Shaping a nanobody for an ASCH domain-containing protein

The site on this ASCH domain-containing protein poses a mixed chemical problem. Nonpolar side chains lie among charged groups and exposed backbone, so a binder must cover greasy surface without stranding polar atoms away from water. All structures and binding effects described here are computed, and none is measured.

Target sequence: MADLHLALKGEYFDAIKAGTKTEEYRLCTPYWMKRLASPFGLYDRIVLTRGYPHHDDADRRLVLPWQGYTIKQITHPHFGPDPVTVYAIGVRIDDMGHR

Starting nanobody: QLQLQESGPGLVKPSETLSLTCTVSGGSVSSRNSLWGWIRQPPGKGLEWIGHIFNLEIIAYNPSLENRVTISVDTSKNQFSLKLSSVTAADTAVYYCARYKQVDGRRPTIDVRGQGTLVTVSS

Predicted structure:
């Protein structure tokens, strides 16, 4: 069983848990290119944490089935006027994939 | 209307490099947010994803092949290519080039596919 672990700021974790945020972005850096490699089933699950909780703090942990990712080019003022390319990792709560 | 056509040698000797080219017509390989890729189907088996390139810049390869595979783009010829080194009989397959459609943080699906070309690895 292969899990992708992501630690998130509280506001982003809370939005995912509430179902209002359905994608988590990462810049297409060499690190993420290697870690995500294939959208087709490299991981079985994605484990999201609210910050860096103690290992026994289940309230700050969310386990979802792996859903894939989209590669997108986006423009955001924080990154300047030029578009940047991101992995948009699926984090939908209601996509609970069976099997 | 967008069309894709594979071309390249149908016979490759073991240990050599398999080299295929996909010619894009009715569209541009340089289209913004495009995702171009290669898949193959060995005899009697299902489709296997080889790799793809997003927006001419972000490349991903099947981990089982990544040490032997290279995908490249030639914008002047409106083509993209596959090289697979050190081939064995296990690489015998019908090879397809494709454009992928992406959906909201999900696995991509094939939008347009070539007719396929059989490549046989044999001495």

Numbering runs sequentially along each chain rather than by an antibody scheme. Every mutation is in the nanobody, whose binding loops are CDR1, CDR2 and CDR3. Each variant is built from, and compared with, the template, meaning the best design so far.

Problem: What does Q to W at position 102, in CDR3, do?

Solution: It is predicted to diminish binding greatly, and the template stays. The glutamine lies against target T70 and I71 and hydrogen-bonds to the I71 backbone. With tryptophan, the nanobody cannot be placed reliably, perhaps because the bulky ring cannot reproduce that fit.

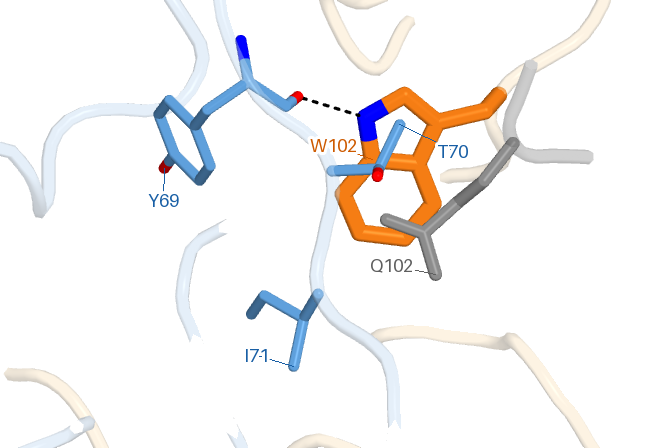
Q to W at position 102 near target Y69, T70 and I71, with the old side chain gray, the new one orange and target residues blue. The close-ups each come from a single predicted structure, whose polar contacts are dashed; the text counts only contacts that most of the models share.

Problem: What follows from A to M at position 60 in CDR2, with G to H at position 105 and R to N at position 106 in CDR3?

Solution: The modelled interface deteriorates sharply, so all three are dropped. Binder A60 only grazes target A37, but the G105 backbone hydrogen-bonds to target E23, T70 and R92, and binder R106 forms a salt bridge with target D95. The variant has no dependable pose. Losing glycine's backbone freedom may matter, though no mutation is isolated.

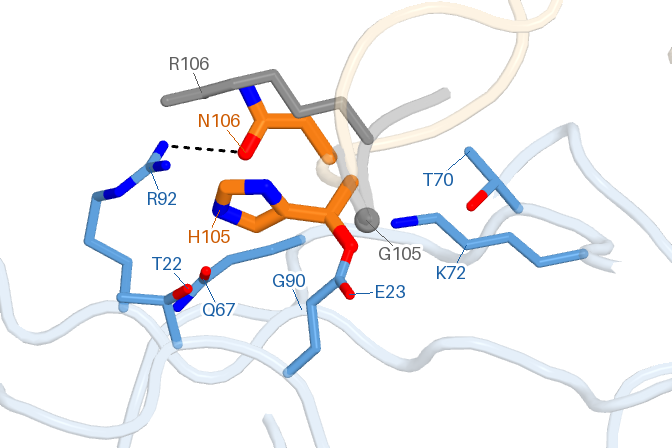
G to H at position 105 and R to N at position 106, near target E23, T70 and R92.

Problem: How does D to G at position 104, in CDR3, fare?

Solution: Predicted binding is essentially unchanged, and the template keeps its aspartate. Glycine removes a negative charge near target E23 and preserves the backbone hydrogen bond to target R92. Binder G105 gains a backbone bond to target G90, and binder R107 meets target Q67. These apparent gains leave the flat result unexplained.

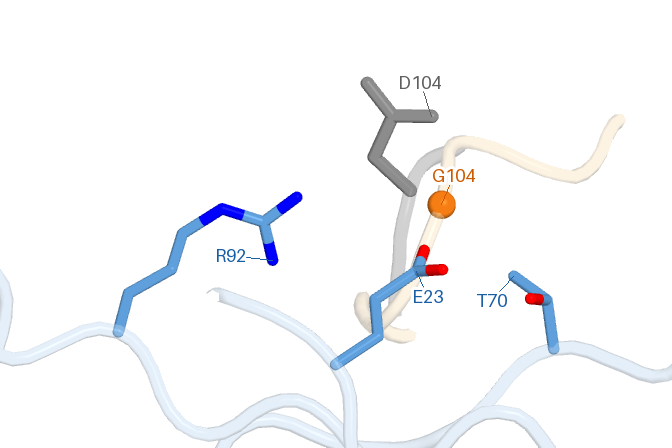
D to G at position 104, with target E23, T70 and R92.

Problem: What about P to D at position 108, also in CDR3?

Solution: This is computed to be highly unfavorable and is discarded. Proline rests on target P39 and F40, whereas the aspartate variant finds no convincing placement. A charge probably suits this nonpolar patch poorly, and the loop also loses proline's stiffness.

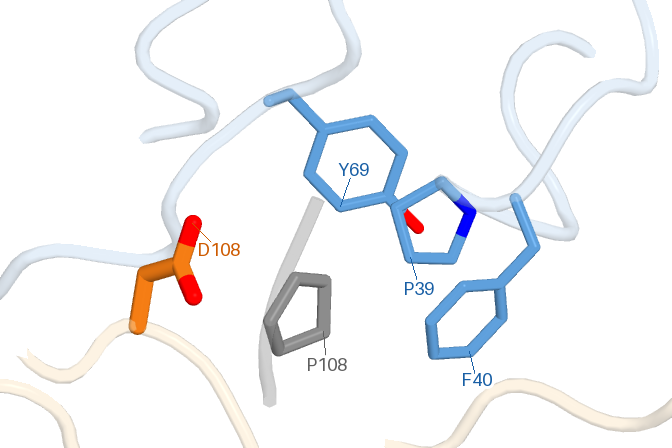
P to D at position 108, laid onto the template's pose, with target P39, F40 and Y69.

Problem: What happens when R to E at position 106 reverses a CDR3 charge?

Solution: The modelled interface deteriorates severely, so arginine stays. It lies against target R92, despite their like charges, and pairs with target D95. Glutamate could in principle attract R92 but would repel D95. That may be the cost, although the variant's pose is too uncertain to tell.

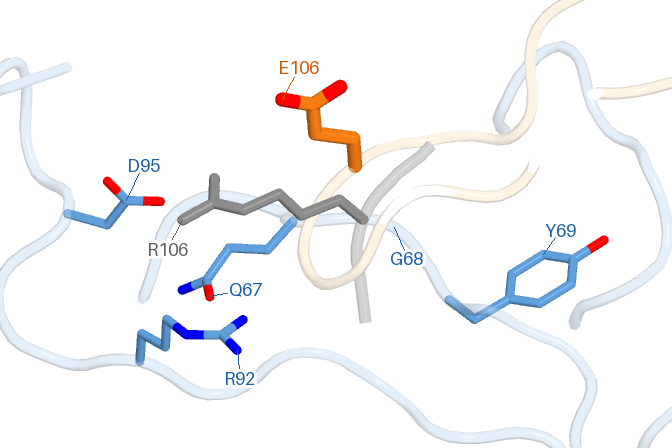
R to E at position 106, with target Q67, R92 and D95.

Problem: What comes of R to K at position 32 in CDR1, A to Y at position 60 and R to Y at position 106?

Solution: Together they are predicted to diminish binding greatly, and none is kept. In the template, R32 hydrogen-bonds to target Q73, A60 skims target A37, and R106 pairs with target D95. No trustworthy arrangement emerges for the variant. Lost polar contacts or added bulk could each be responsible.

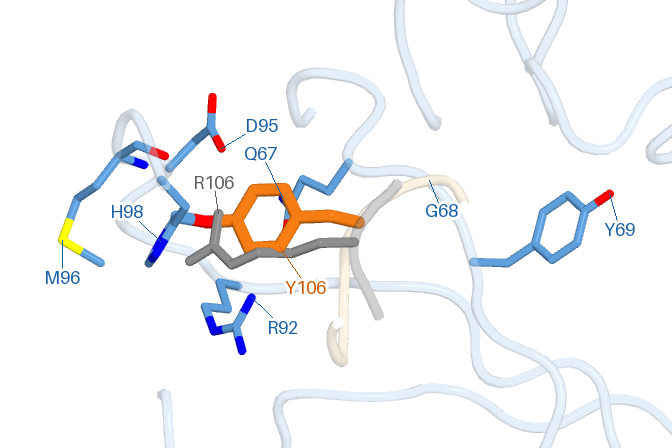
R to Y at position 106, with target Q67, R92 and D95.

Problem: How do S to A at position 31 in CDR1, with Y to F at position 100 and R to K at position 107 in CDR3, perform?

Solution: The modelled interface improves, and this variant becomes the template. Position 31 has no stable target contact before or after. Binder F100 packs against target F40, which tyrosine only brushed. Binder K107 keeps arginine's contact with F40, hydrogen-bonds to its backbone, and adds packing and a backbone-to-backbone bond with target Q67. A closer fit around F40 plausibly helps, but the credit cannot be divided.

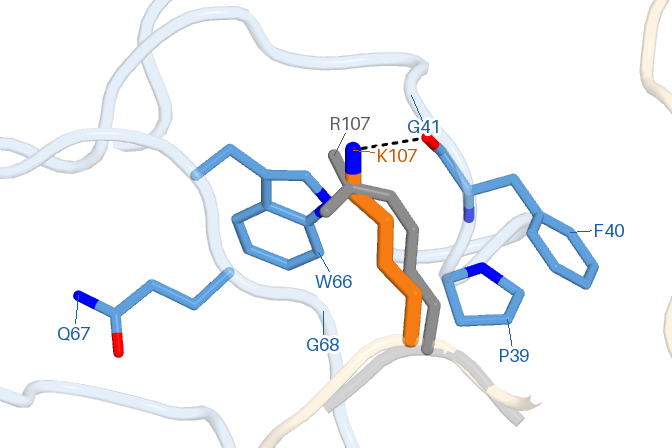
R to K at position 107, with target P39, F40 and Q67.

Problem: What is the effect of K to N at position 107?

Solution: It is predicted to boost binding and is carried into the template. Asparagine trades lysine's contacts with target F40 and Q67 for packing against P39 and Y69 and a hydrogen bond to W66. The nanobody shifts, bringing its CDR1 residue L35 onto target I71 and its framework residues I39 and L47 onto target F40. Binder H52 leaves target P39, and backbone bonds from binder D104 and G105 to target R92 and E23, respectively, disappear. The short amide seems to permit broader nonpolar packing that outweighs these losses.

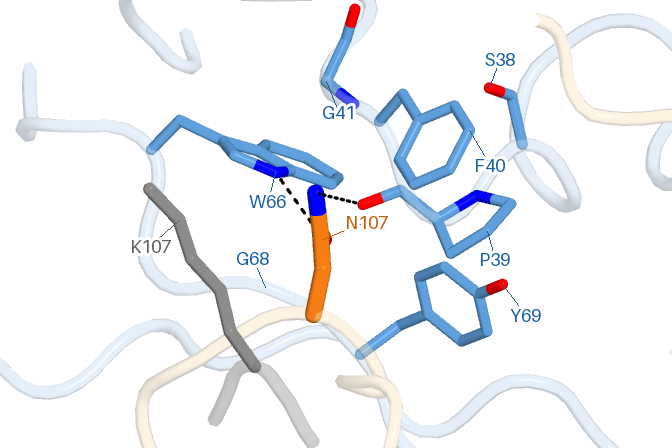
K to N at position 107, with target P39, F40, W66 and Y69.

Problem: What results from I to T at position 59 in CDR2, Q to N at position 102 and N to P at position 107?

Solution: The set is computed to be strongly unfavorable and is not adopted. Either residue at 59 hardly reaches target M33. Binder N102 keeps the bond to the target I71 backbone but loses glutamine's packing. Binder P107 meets target P39, F40 and G68 without bonding to W66. The pose moves, and binder L35, I39 and L47 lose their packing. New polar contacts, including a salt bridge from binder D104 to target K72, apparently do not compensate.

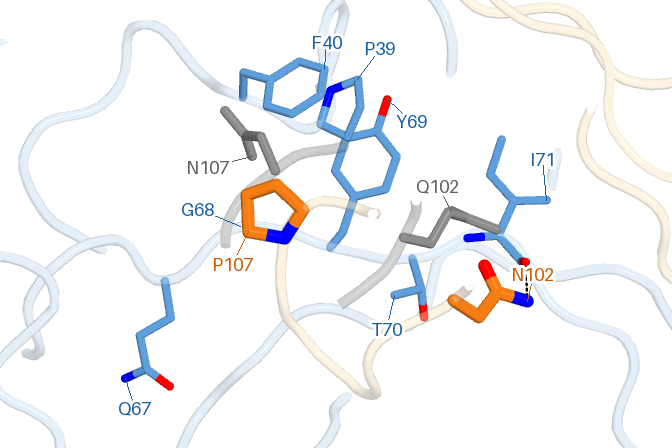
N to P at position 107 and Q to N at position 102, with target P39, F40, G68 and I71.

Problem: How does H to V at position 52 in CDR2 fare alongside V to L at position 103 and P to V at position 108 in CDR3?

Solution: The modelled interface deteriorates markedly, leaving the template as it is. Binder H52 and V103 touch the target only lightly, while P108 now sits against target Y69. The variant's placement is unreliable. Losing proline is a reasonable suspect, given the aspartate result there, but the other mutations may contribute.

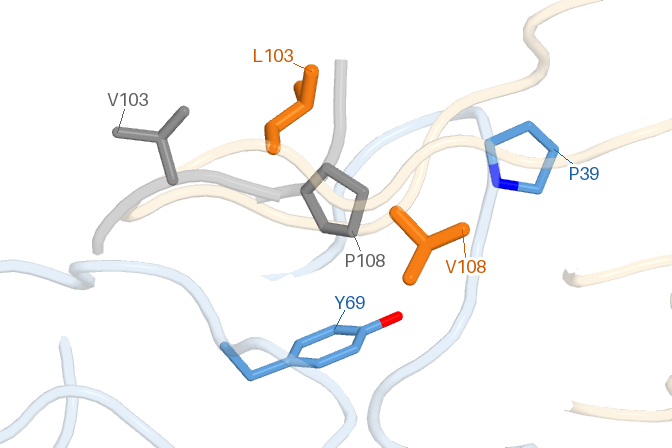
P to V at position 108 and V to L at position 103, with target P39 and Y69.

Problem: What does I to V at position 110, in CDR3, bring?

Solution: Computed binding stays about level, and isoleucine is retained. Valine, one carbon smaller, loses the steady contact with target F40. That contact may be dispensable because binder I39, L47 and W49 also cover the ring.

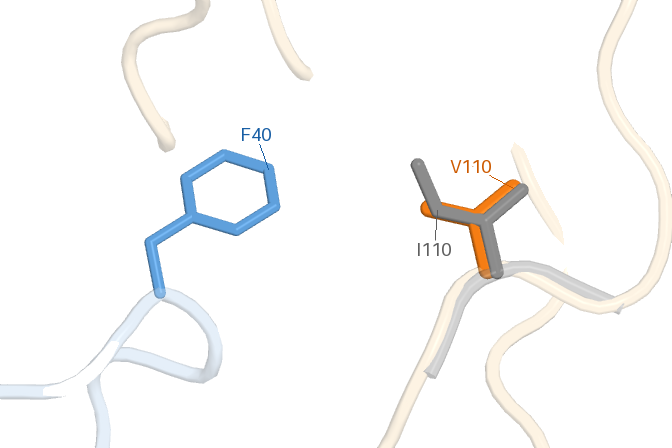
I to V at position 110, with target F40.

Problem: What happens with N to V at position 107?

Solution: Valine is predicted to diminish binding substantially and is set aside. It touches target F40 and makes a backbone bond with Q67, but gives up asparagine's contacts with P39, Y69 and W66. The pose shifts, returning binder H52 to target P39 while L35, I39 and L47 disengage. Similar size seems insufficient without the amide.

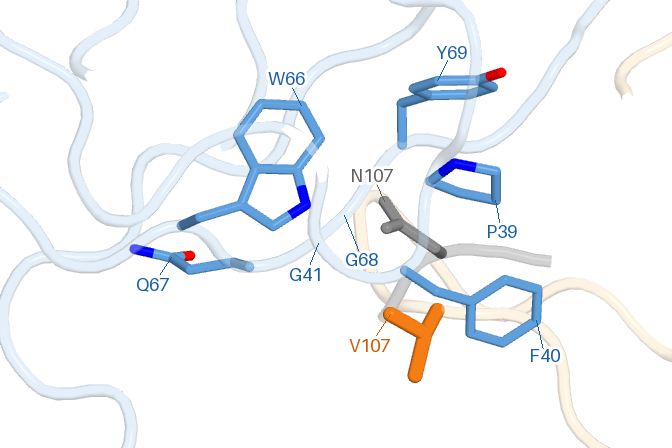
N to V at position 107, with target F40, W66, Q67 and Y69.

Problem: How does Q to N at position 102 do alone?

Solution: It is computed to be very unfavorable, so glutamine stays. The shorter amide still touches target I71 and bonds to its backbone, but no longer packs against T70. Although binder G105 gains a bond to target T70, binder R106 and N107 lose theirs to target Q67 and W66. Glutamine's extra carbon may help position the whole loop.

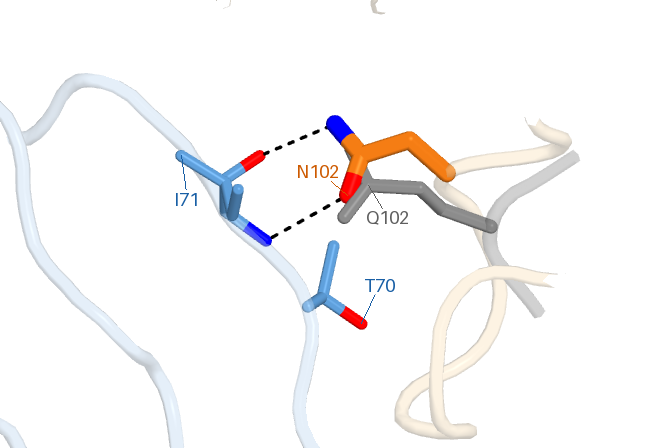
Q to N at position 102, with target T70 and I71.

Problem: What does N to P at position 107 do by itself?

Solution: The modelled interface deteriorates steeply, and asparagine remains. Proline lies against target F40, Q67 and G68 but has no polar side chain to offer W66. The nanobody moves, regaining contacts such as its R32 bond to target Q73 while losing the packing of its L35, I39 and L47. As with valine, the cost may lie in the altered pose.

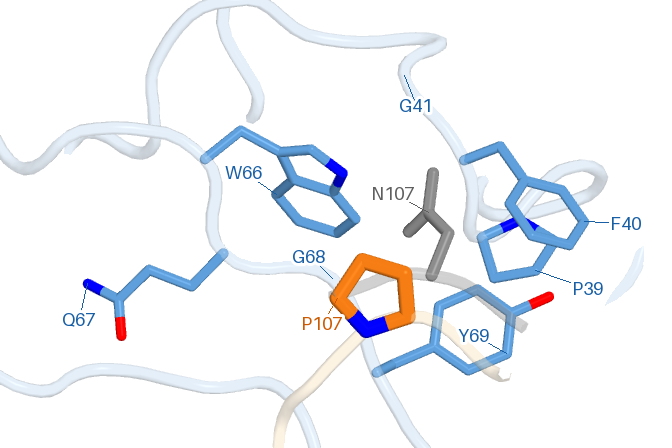
N to P at position 107, with target F40, W66, Q67 and G68.

Problem: What follows from F to M at position 54, in CDR2?

Solution: The mutation is predicted to diminish binding greatly and is rejected. Phenylalanine covers target I71 and T85, and with methionine no pose is well supported. Both are nonpolar, which suggests that the flat, rigid ring matters.

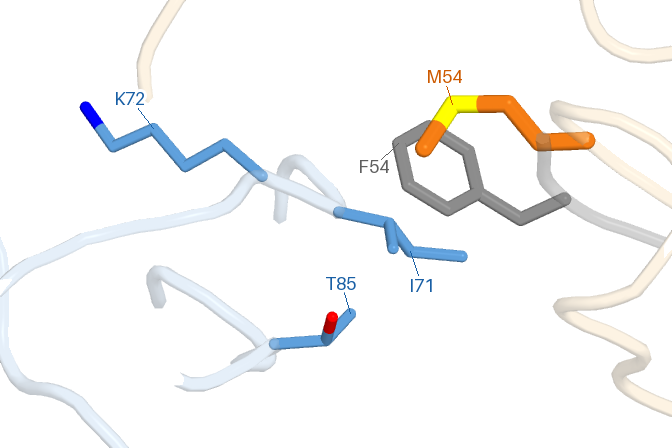
F to M at position 54, with target I71, K72 and T85.

Problem: How does Q to W at position 102 fare on the present template?

Solution: It is again computed to be highly unfavorable and is not kept. Tryptophan packs against target Y69, T70 and I71, bonding to the backbone of Y69 instead of I71. Binder P108 gains contact with target P39, but binder L35, I39 and L47 lose their packing. The ring appears to fit locally at the expense of the wider interface.

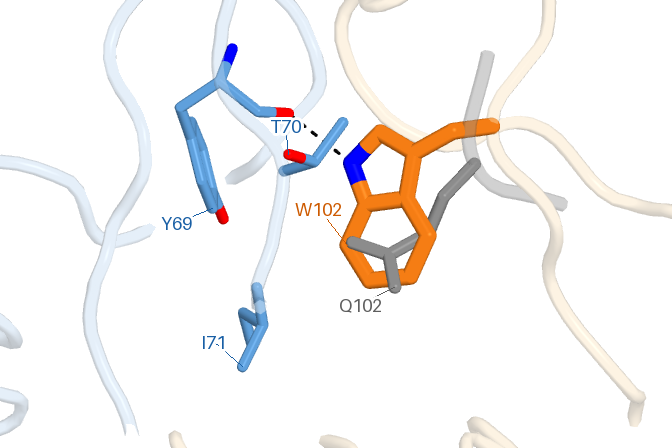
Q to W at position 102, with target Y69, T70 and I71.

The best design overall carries S to A at position 31, Y to F at position 100 and R to N at position 107. It is predicted to bind far better than the starting nanobody, and its interface is modelled with confidence.

Final nanobody: QLQLQESGPGLVKPSETLSLTCTVSGGSVSARNSLWGWIRQPPGKGLEWIGHIFNLEIIAYNPSLENRVTISVDTSKNQFSLKLSSVTAADTAVYYCARFKQVDGRNPTIDVRGQGTLVTVSS

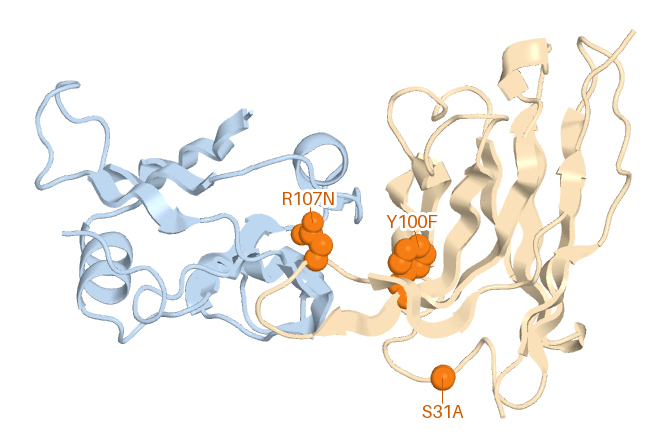
The final complex, with the target pale blue, the binder pale orange and side chains that differ from the start as orange spheres.

The predictions favor nonpolar cover for two target patches. Around target P39 and F40, the binder supplies I39, L47, W49 and F100. Around target I71 and T85, it supplies L35, I58 and F54, where the aromatic ring is preferred to methionine. A salt bridge from binder E66 to target K34 persists, though no variant tests it.

In CDR3, the predictions favor two amides: glutamine at 102, reaching the target I71 backbone, and asparagine at 107, bonding to target W66. Proline at 108 and arginine at 106 are best kept, while glycine at 104 and valine at 110 appear tolerated. The changes to avoid are a shorter or bulkier residue at 102, valine or proline at 107, and acidic residues at 106 or 108. New local contacts are not expected to pay if they pull binder L35, I39 and L47 off the target.